Tuning a minibinder against an ArsR-type helix-turn-helix protein

The target is an ArsR-type helix-turn-helix domain-containing protein from candidate division MSBL1, possibly just one domain of it. The binder is a helical design of 87 residues.

Target sequence: MPKEWVKETPKEDHRVISRALENPLRRKIMKFIGLESEKKLEEIIENFDLHASEAKTHMSYLEEAEIVEKTDEDTSTYKLASIGRNYLKNVENV

Starting binder: SEEEEEELEYSAIFIRANAADKLDYIEENAEKFGIKDFSKINEFKRRLQEIKELIEDDDYEKAKELAQELLKEISEYISELKEKLNQ

A model of the two together, with the target as the first chain:
């Protein structure tokens, strides 16, 4: 049987993902990036009319959850990682 | 097994998020759909919160069951709204 402290530790991943997906703007950002493309932070800011600090915070939540990943460390360019792609493949558009 | 529990956990989270997306779509288009009574939308929101609490309590089986039911009901409501719009 798992120890009590071990039991508390294994649940952090799903809580991070759940928190990242809670915000509707972050879900729209994932759709904007798309399954097979990349988007620069500047493109995300412009498309959603965001402040730069606001956009960076949203991308930080998505990156922490491993929903997105940077394709180039110097240019703040993002693509969906495995978790993000799996979510989008299972989402039905209206 | 651990893999089955983890898959059930992600499934509950993804289905709930999908239901939330569809509810967002309804709200963003509420004027277009002519929605005047928001009681049904508010009930859907309450159910999203209930599912979130189940996920936070590690009750992923129940959370997934309720999320699937909610997703179906929201999708049916969207279909009804679109049908009315075309009539």

The site spans a helical stretch of the target from H14 to K31, a later helix carrying I83, N86 and Y87, and nearby loop residues such as K11 and V91. All structures and binding effects here come from computation rather than measurement.

Each candidate mutates the binder and is compared with the parent sequence, meaning the best design so far.

1. Q: D21, in the binder's first helix, forms salt bridges with target R27 and K31 and a hydrogen bond with target Y87. Loop residue D58 touches target K11 and pairs with target R15. Is D21E with D58R affinity-enhancing, affinity-reducing or affinity-neutral? A: Affinity-reducing, by prediction, so the parent stays. E21 keeps the same partners, while R58 loses the R15 salt bridge and binder E56 loses its backbone hydrogen bond to R15. This candidate alone cannot show which mutation is responsible.

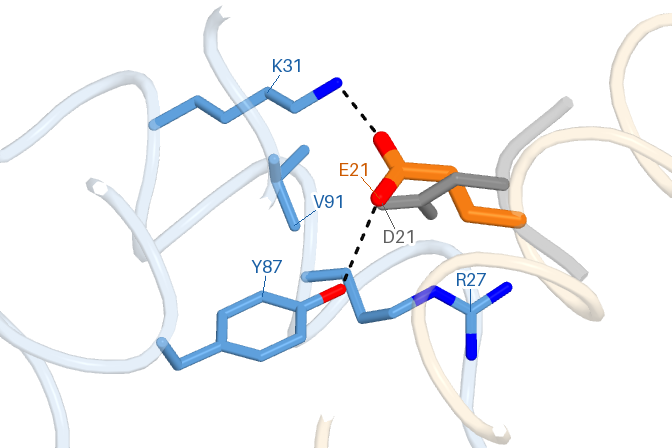
D21E beside target R27, K31 and Y87, with the old side chain gray, the new one orange and target residues blue. Throughout, dashed lines are the polar contacts of just the one model drawn; a bond that most other predictions lack is treated as absent in the text.

2. Q: E9, in the first helix, rests against target H14 and hydrogen-bonds to it, while S75, in the third, has no lasting contact. In what direction, if any, would E9M with S75K move binding? A: Upward, in the model, and this becomes the parent sequence. M9 lies against H14 without the hydrogen bond, and K75 reaches target V94. A nonpolar neighbor may suit the histidine ring, but either mutation could supply the gain.

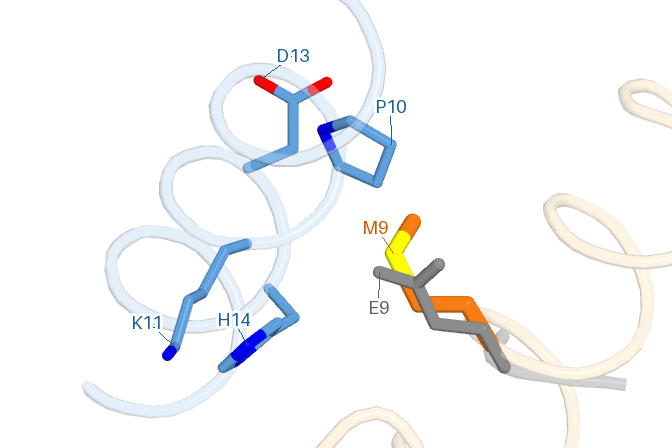
E9M with target P10, K11, D13 and H14.

3. Q: I13, in the first helix, sits against target H14. Should I13S be avoided? A: Yes, predicted binding drops sharply. S13 has no stable contact with the target, and new contacts from binder I78 and K82 to target V94 do not compensate. Serine is probably too small and polar to fill the space isoleucine occupies.

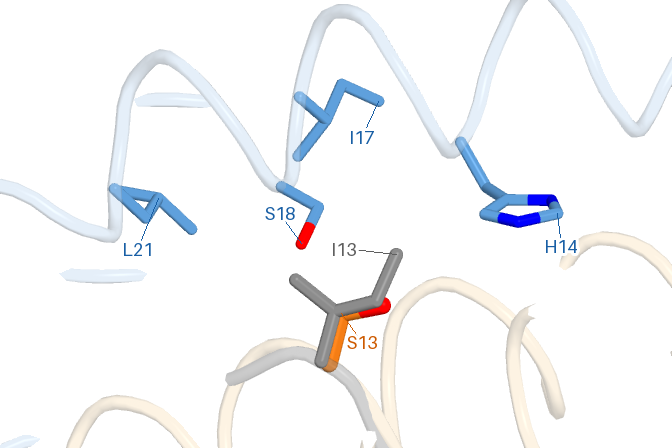
I13S with target H14, I17, S18 and L21.

4. Q: In the current parent, loop residue D58 hydrogen-bonds to target H14. Is the D58R variant a stronger or a weaker binder? A: A stronger one, as computed, and it is carried forward. R58 lies along target K11 and H14 and hydrogen-bonds to the K11 backbone, while binder M9 picks up target D13. The longer side chain may cover this patch better. That casts suspicion on D21E in candidate 1, although the parent was different there.

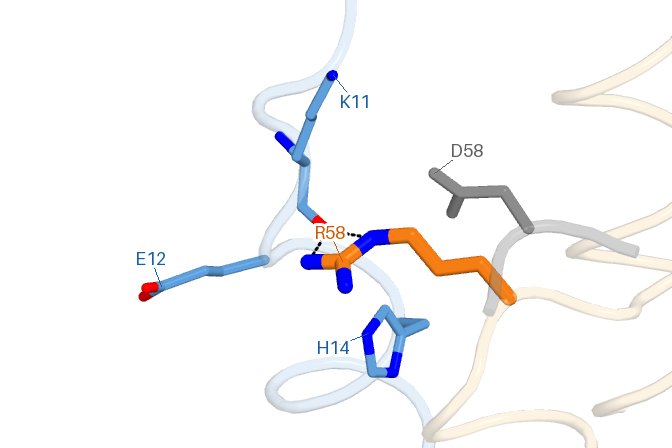
D58R with target K11, E12 and H14.

5. Q: In the first helix, E2 makes no lasting contact, and I13 now touches target H14 and I17. Does E2N with I13F reduce binding? A: Yes, the predicted loss is large. The model cannot place this binder with confidence, so there are no new contacts to interpret. With position 2 away from the interface, an aromatic ring crowding position 13 is the likelier cause, though it is not tested alone.

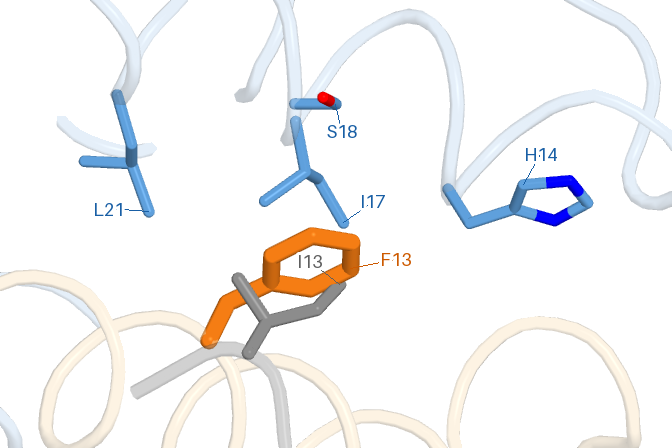
I13F with target H14, I17, S18 and L21.

6. Q: Loop residue R58 touches target K11 and H14 and hydrogen-bonds to the K11 backbone. Does R58Q make a better binder? A: No, it is predicted to be no different, and R58 stays. Q58 keeps only the H14 contact. This suggests that arginine's advantage over aspartate comes from covering H14 or removing a negative charge, more than from holding K11.

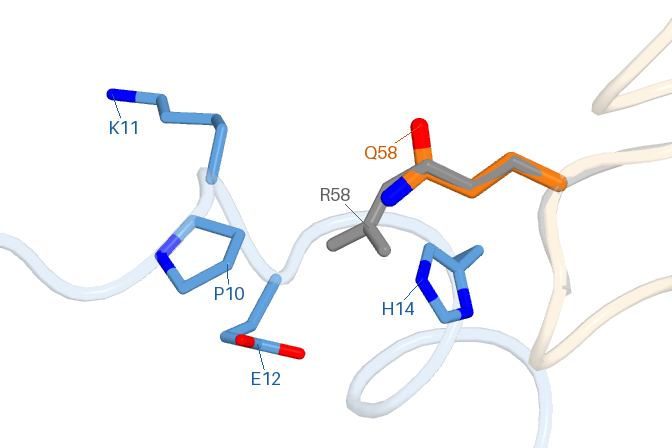
R58Q with target P10, K11, E12 and H14.

7. Q: In the first helix, F14 nestles among target L21, I83, N86 and Y87, and N18 touches target V91. How should F14L with N18Q be categorized? A: Affinity-neutral in the prediction, so neither is kept. L14 retains only I83, whereas Q18 touches Y87, V91 and target N90 and hydrogen-bonds to the Y87 backbone. A loss at one position may offset a gain at the other, or both may matter little.

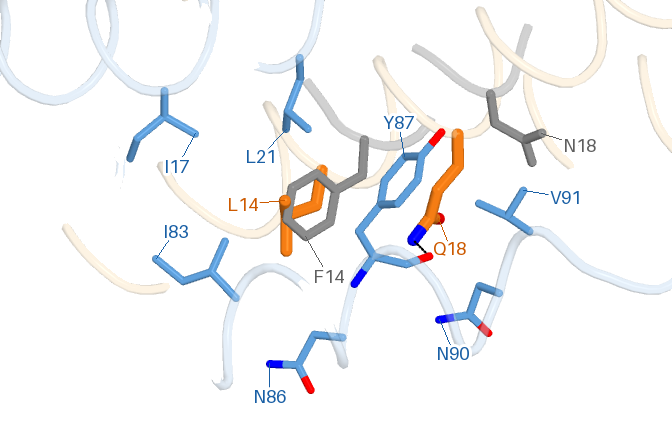
F14L and N18Q with target L21, I83, N86, Y87, N90 and V91.

8. Q: A20, in the first helix, only grazes target R27. Which way, if any, would A20L move binding? A: Upward, according to the model, and L20 joins the parent sequence. Leucine settles against target E22, and binder E56 gains a backbone hydrogen bond to target H14. Glutamate has a nonpolar stem below its charged tip, which leucine can plausibly cover and alanine cannot reach.

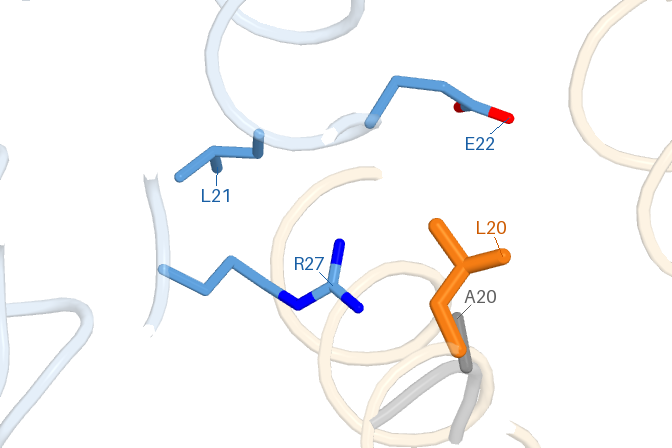
A20L with target L21, E22 and R27.

9. Q: L20 now rests on target E22. Should L20M be avoided? A: Yes, computed binding drops, and leucine stays. M20 touches both E22 and target R27, but binder E56 loses its backbone hydrogen bond to target H14. Reaching an extra residue need not mean fitting better, and branched leucine may seat the helix more firmly than flexible methionine.

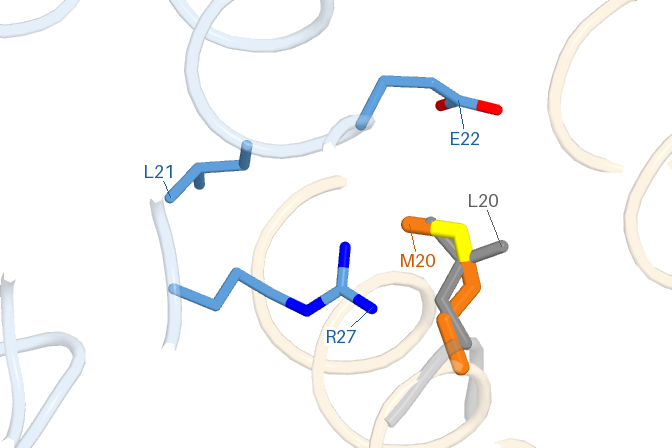
L20M with target L21, E22 and R27.

10. Q: R16, in the first helix, forms a salt bridge with target E22, and Y60, in the third, leans on target H14. Is the R16W and Y60F variant stronger or weaker than its parent? A: It is predicted to be stronger, and both mutations are carried forward. W16 lies across target S18 and E22, F60 stays on H14, and binder K52, in the second helix, takes over the E22 salt bridge. The interface seems to gain a broad ring while keeping a charge pair, though Y60F may also contribute.

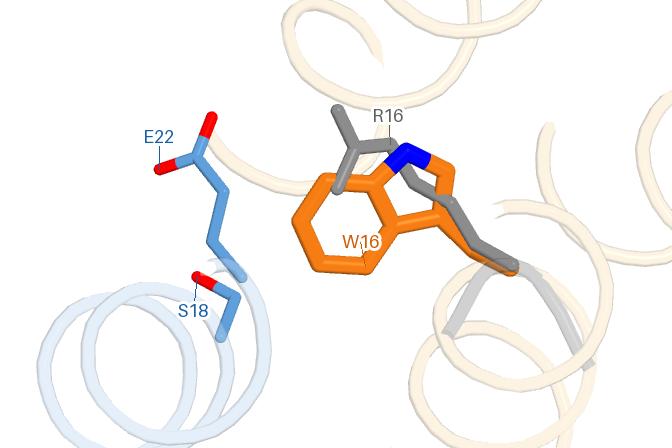
R16W with target S18 and E22.

11. Q: E28, in the first helix, forms a salt bridge with target K28. Does E28D reduce binding? A: No, modelled binding holds, and the parent is unchanged. The shorter aspartate hardly reaches K28, so this salt bridge probably adds little, as is common for charge pairs exposed to water.

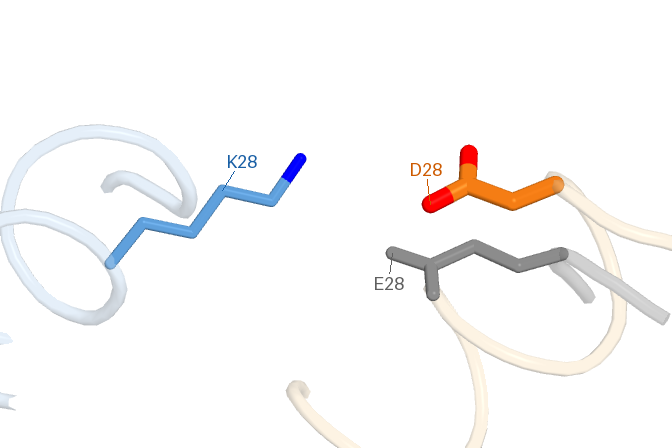
E28D with target K28.

12. Q: E56, in the second helix, touches target R15 and makes a backbone hydrogen bond to target H14. Does E56D make a better binder? A: No, the prediction is about the same, so E56 stays. D56 keeps those contacts and adds a backbone hydrogen bond to R15, while binder K52 loses its salt bridge with target E22. Side-chain length appears to matter little here.

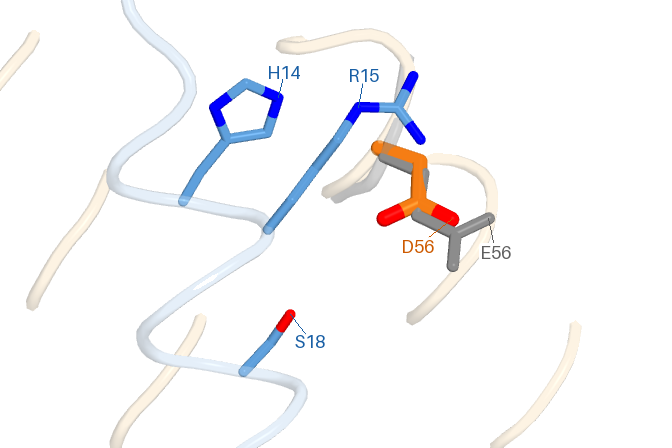
E56D with target H14, R15 and S18.

13. Q: D21 forms salt bridges with target R27 and K31, and E56 contacts target H14 and R15. Is D21S with E56A affinity-enhancing, affinity-reducing or affinity-neutral? A: Affinity-reducing, as computed, and the pair is dropped. S21 still touches R27 but loses both salt bridges. A56 makes backbone hydrogen bonds to H14 and R15, though it no longer nestles against R15. Losing the acid between two positive target residues is the likelier cost.

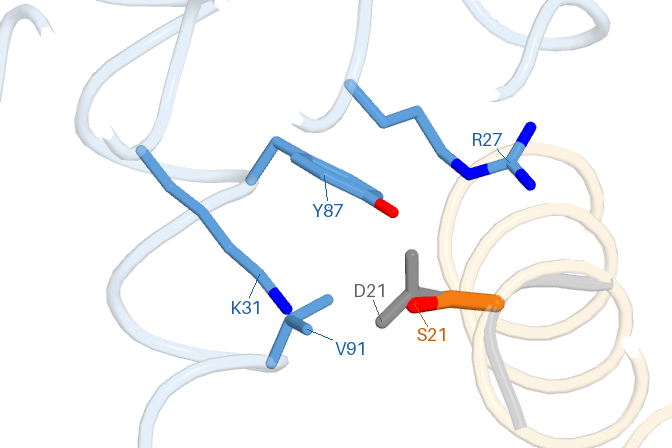
D21S with target R27, K31, Y87 and V91.

14. Q: K22, in the first helix, touches target V94 and hydrogen-bonds to the backbone of target E92. K82, in the third, just brushes V94. In what direction, if any, would K22R with K82R move binding? A: Predicted binding stays put, as does the parent. R22 trades the hydrogen bond for contact with target N93 and comes near the like charge of target K31, while R82 remains marginal. The target's tail seems to tolerate either basic residue.

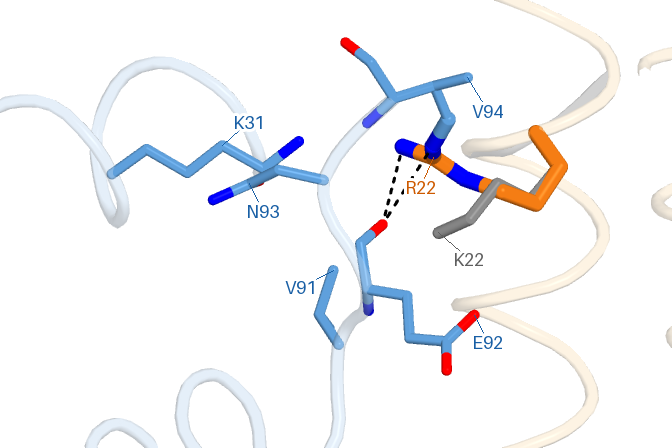
K22R with target K31, E92, N93 and V94.

15. Q: E56 still rests on target R15, with a backbone hydrogen bond to target H14. Should E56A on its own be avoided? A: Not necessarily; it is predicted to be neutral, though it is not adopted. A56 makes backbone hydrogen bonds to both residues, which need no long side chain. Since the parent is the same, this points to D21S as the source of the loss in candidate 13.

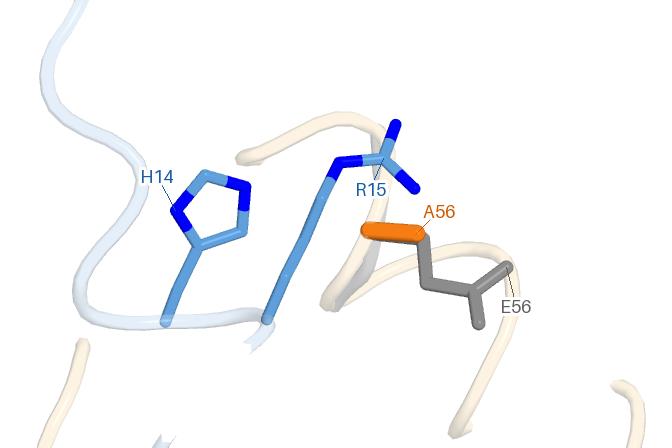
E56A with target H14 and R15.

16. Q: I13 sits against target H14, I17 and S18, and K22 contacts target E92 and V94. Is the I13W and K22R variant a stronger or a weaker binder? A: A much weaker one, in the model. W13 touches the same three residues, but binder W16, K52 and I55 lose packing against target S18, E22 and H14, respectively, and R22 scarcely reaches V94. K22R is tolerated in candidate 14, so the bulky tryptophan probably pries its neighbors off the target.

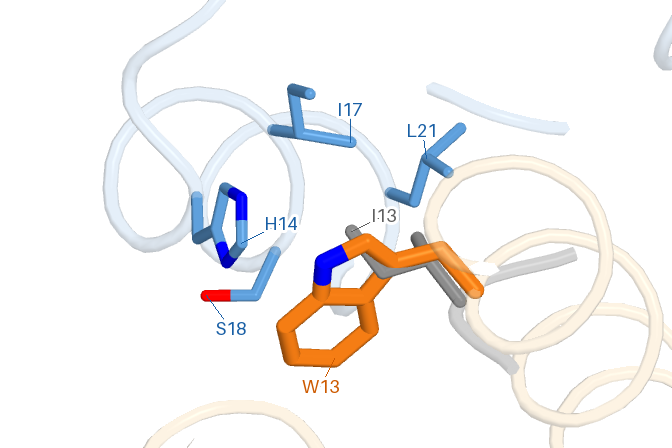
I13W with target H14, I17, S18 and L21.

17. Q: F60, in the third helix, leans on target H14. Does F60M reduce binding? A: No, predicted binding holds, and F60 remains in the parent. M60 keeps the H14 contact, and binder K22 gains some packing against target E92. Nonpolar bulk seems sufficient here, with or without a ring.

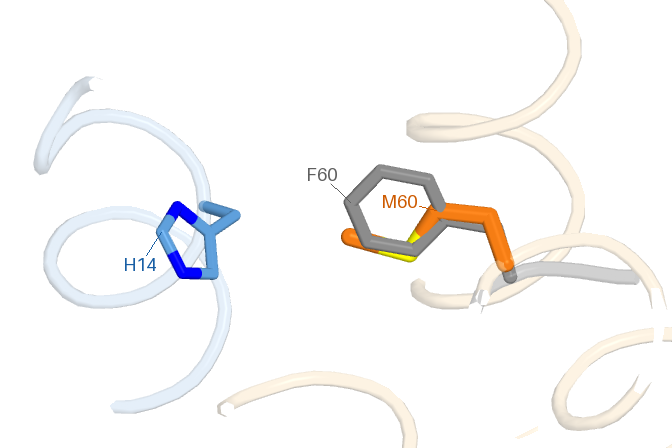
F60M with target H14.

18. Q: In the first helix, A17 fits against target L21 and Y87, and Y25 touches target V94. Does A17T with Y25D make a better binder? A: No, a worse one by prediction, and neither is kept. T17 has the same neighbors, but D25 loses V94 and binder N18 loses target V91. Threonine may crowd a tight spot, or aspartate may suit the valine poorly; the two effects cannot be separated.

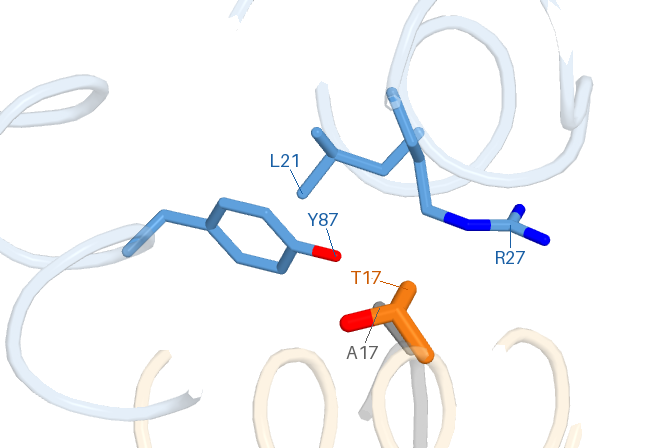
A17T with target L21, R27 and Y87.

The best design overall is candidate 10, which carries E9M, R16W, A20L, D58R, Y60F and S75K. It is predicted to bind far better than the starting design, with a confidently modelled interface.

Final binder: SEEEEEELMYSAIFIWANALDKLDYIEENAEKFGIKDFSKINEFKRRLQEIKELIEDRDFEKAKELAQELLKEIKEYISELKEKLNQ

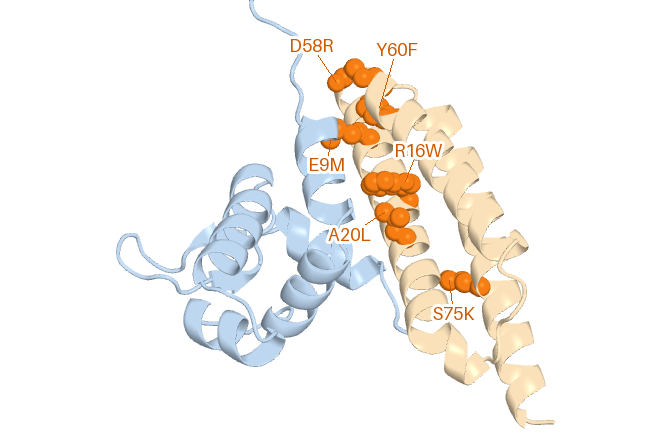
The final complex, with the target pale blue, the binder pale orange and the side chains that differ from the start as orange spheres.

So what does this target want? The predictions favor a closely fitted, largely nonpolar face on the binder's first helix. Isoleucine at position 13, against target H14, I17 and S18, looks the most critical: every candidate with serine, phenylalanine or tryptophan there fares far worse. Binder M9, R58 and F60 also surround H14, with glutamine an acceptable substitute at 58 and methionine at 60. Binder F14 and A17 meet target L21 and Y87, and Y25 meets target V94, though these are tested only in pairs.

Near target E22, the predictions favor leucine over alanine or methionine at binder position 20. They also favor W16 introduced alongside F60, with binder K52 supplying the salt bridge. Facing target R27 and K31, they favor keeping aspartate at position 21, while positions 28 and 56 tolerate the shorter side chains tried. The main things to avoid are resizing position 13, removing the acid at 21, and combining T17 with D25.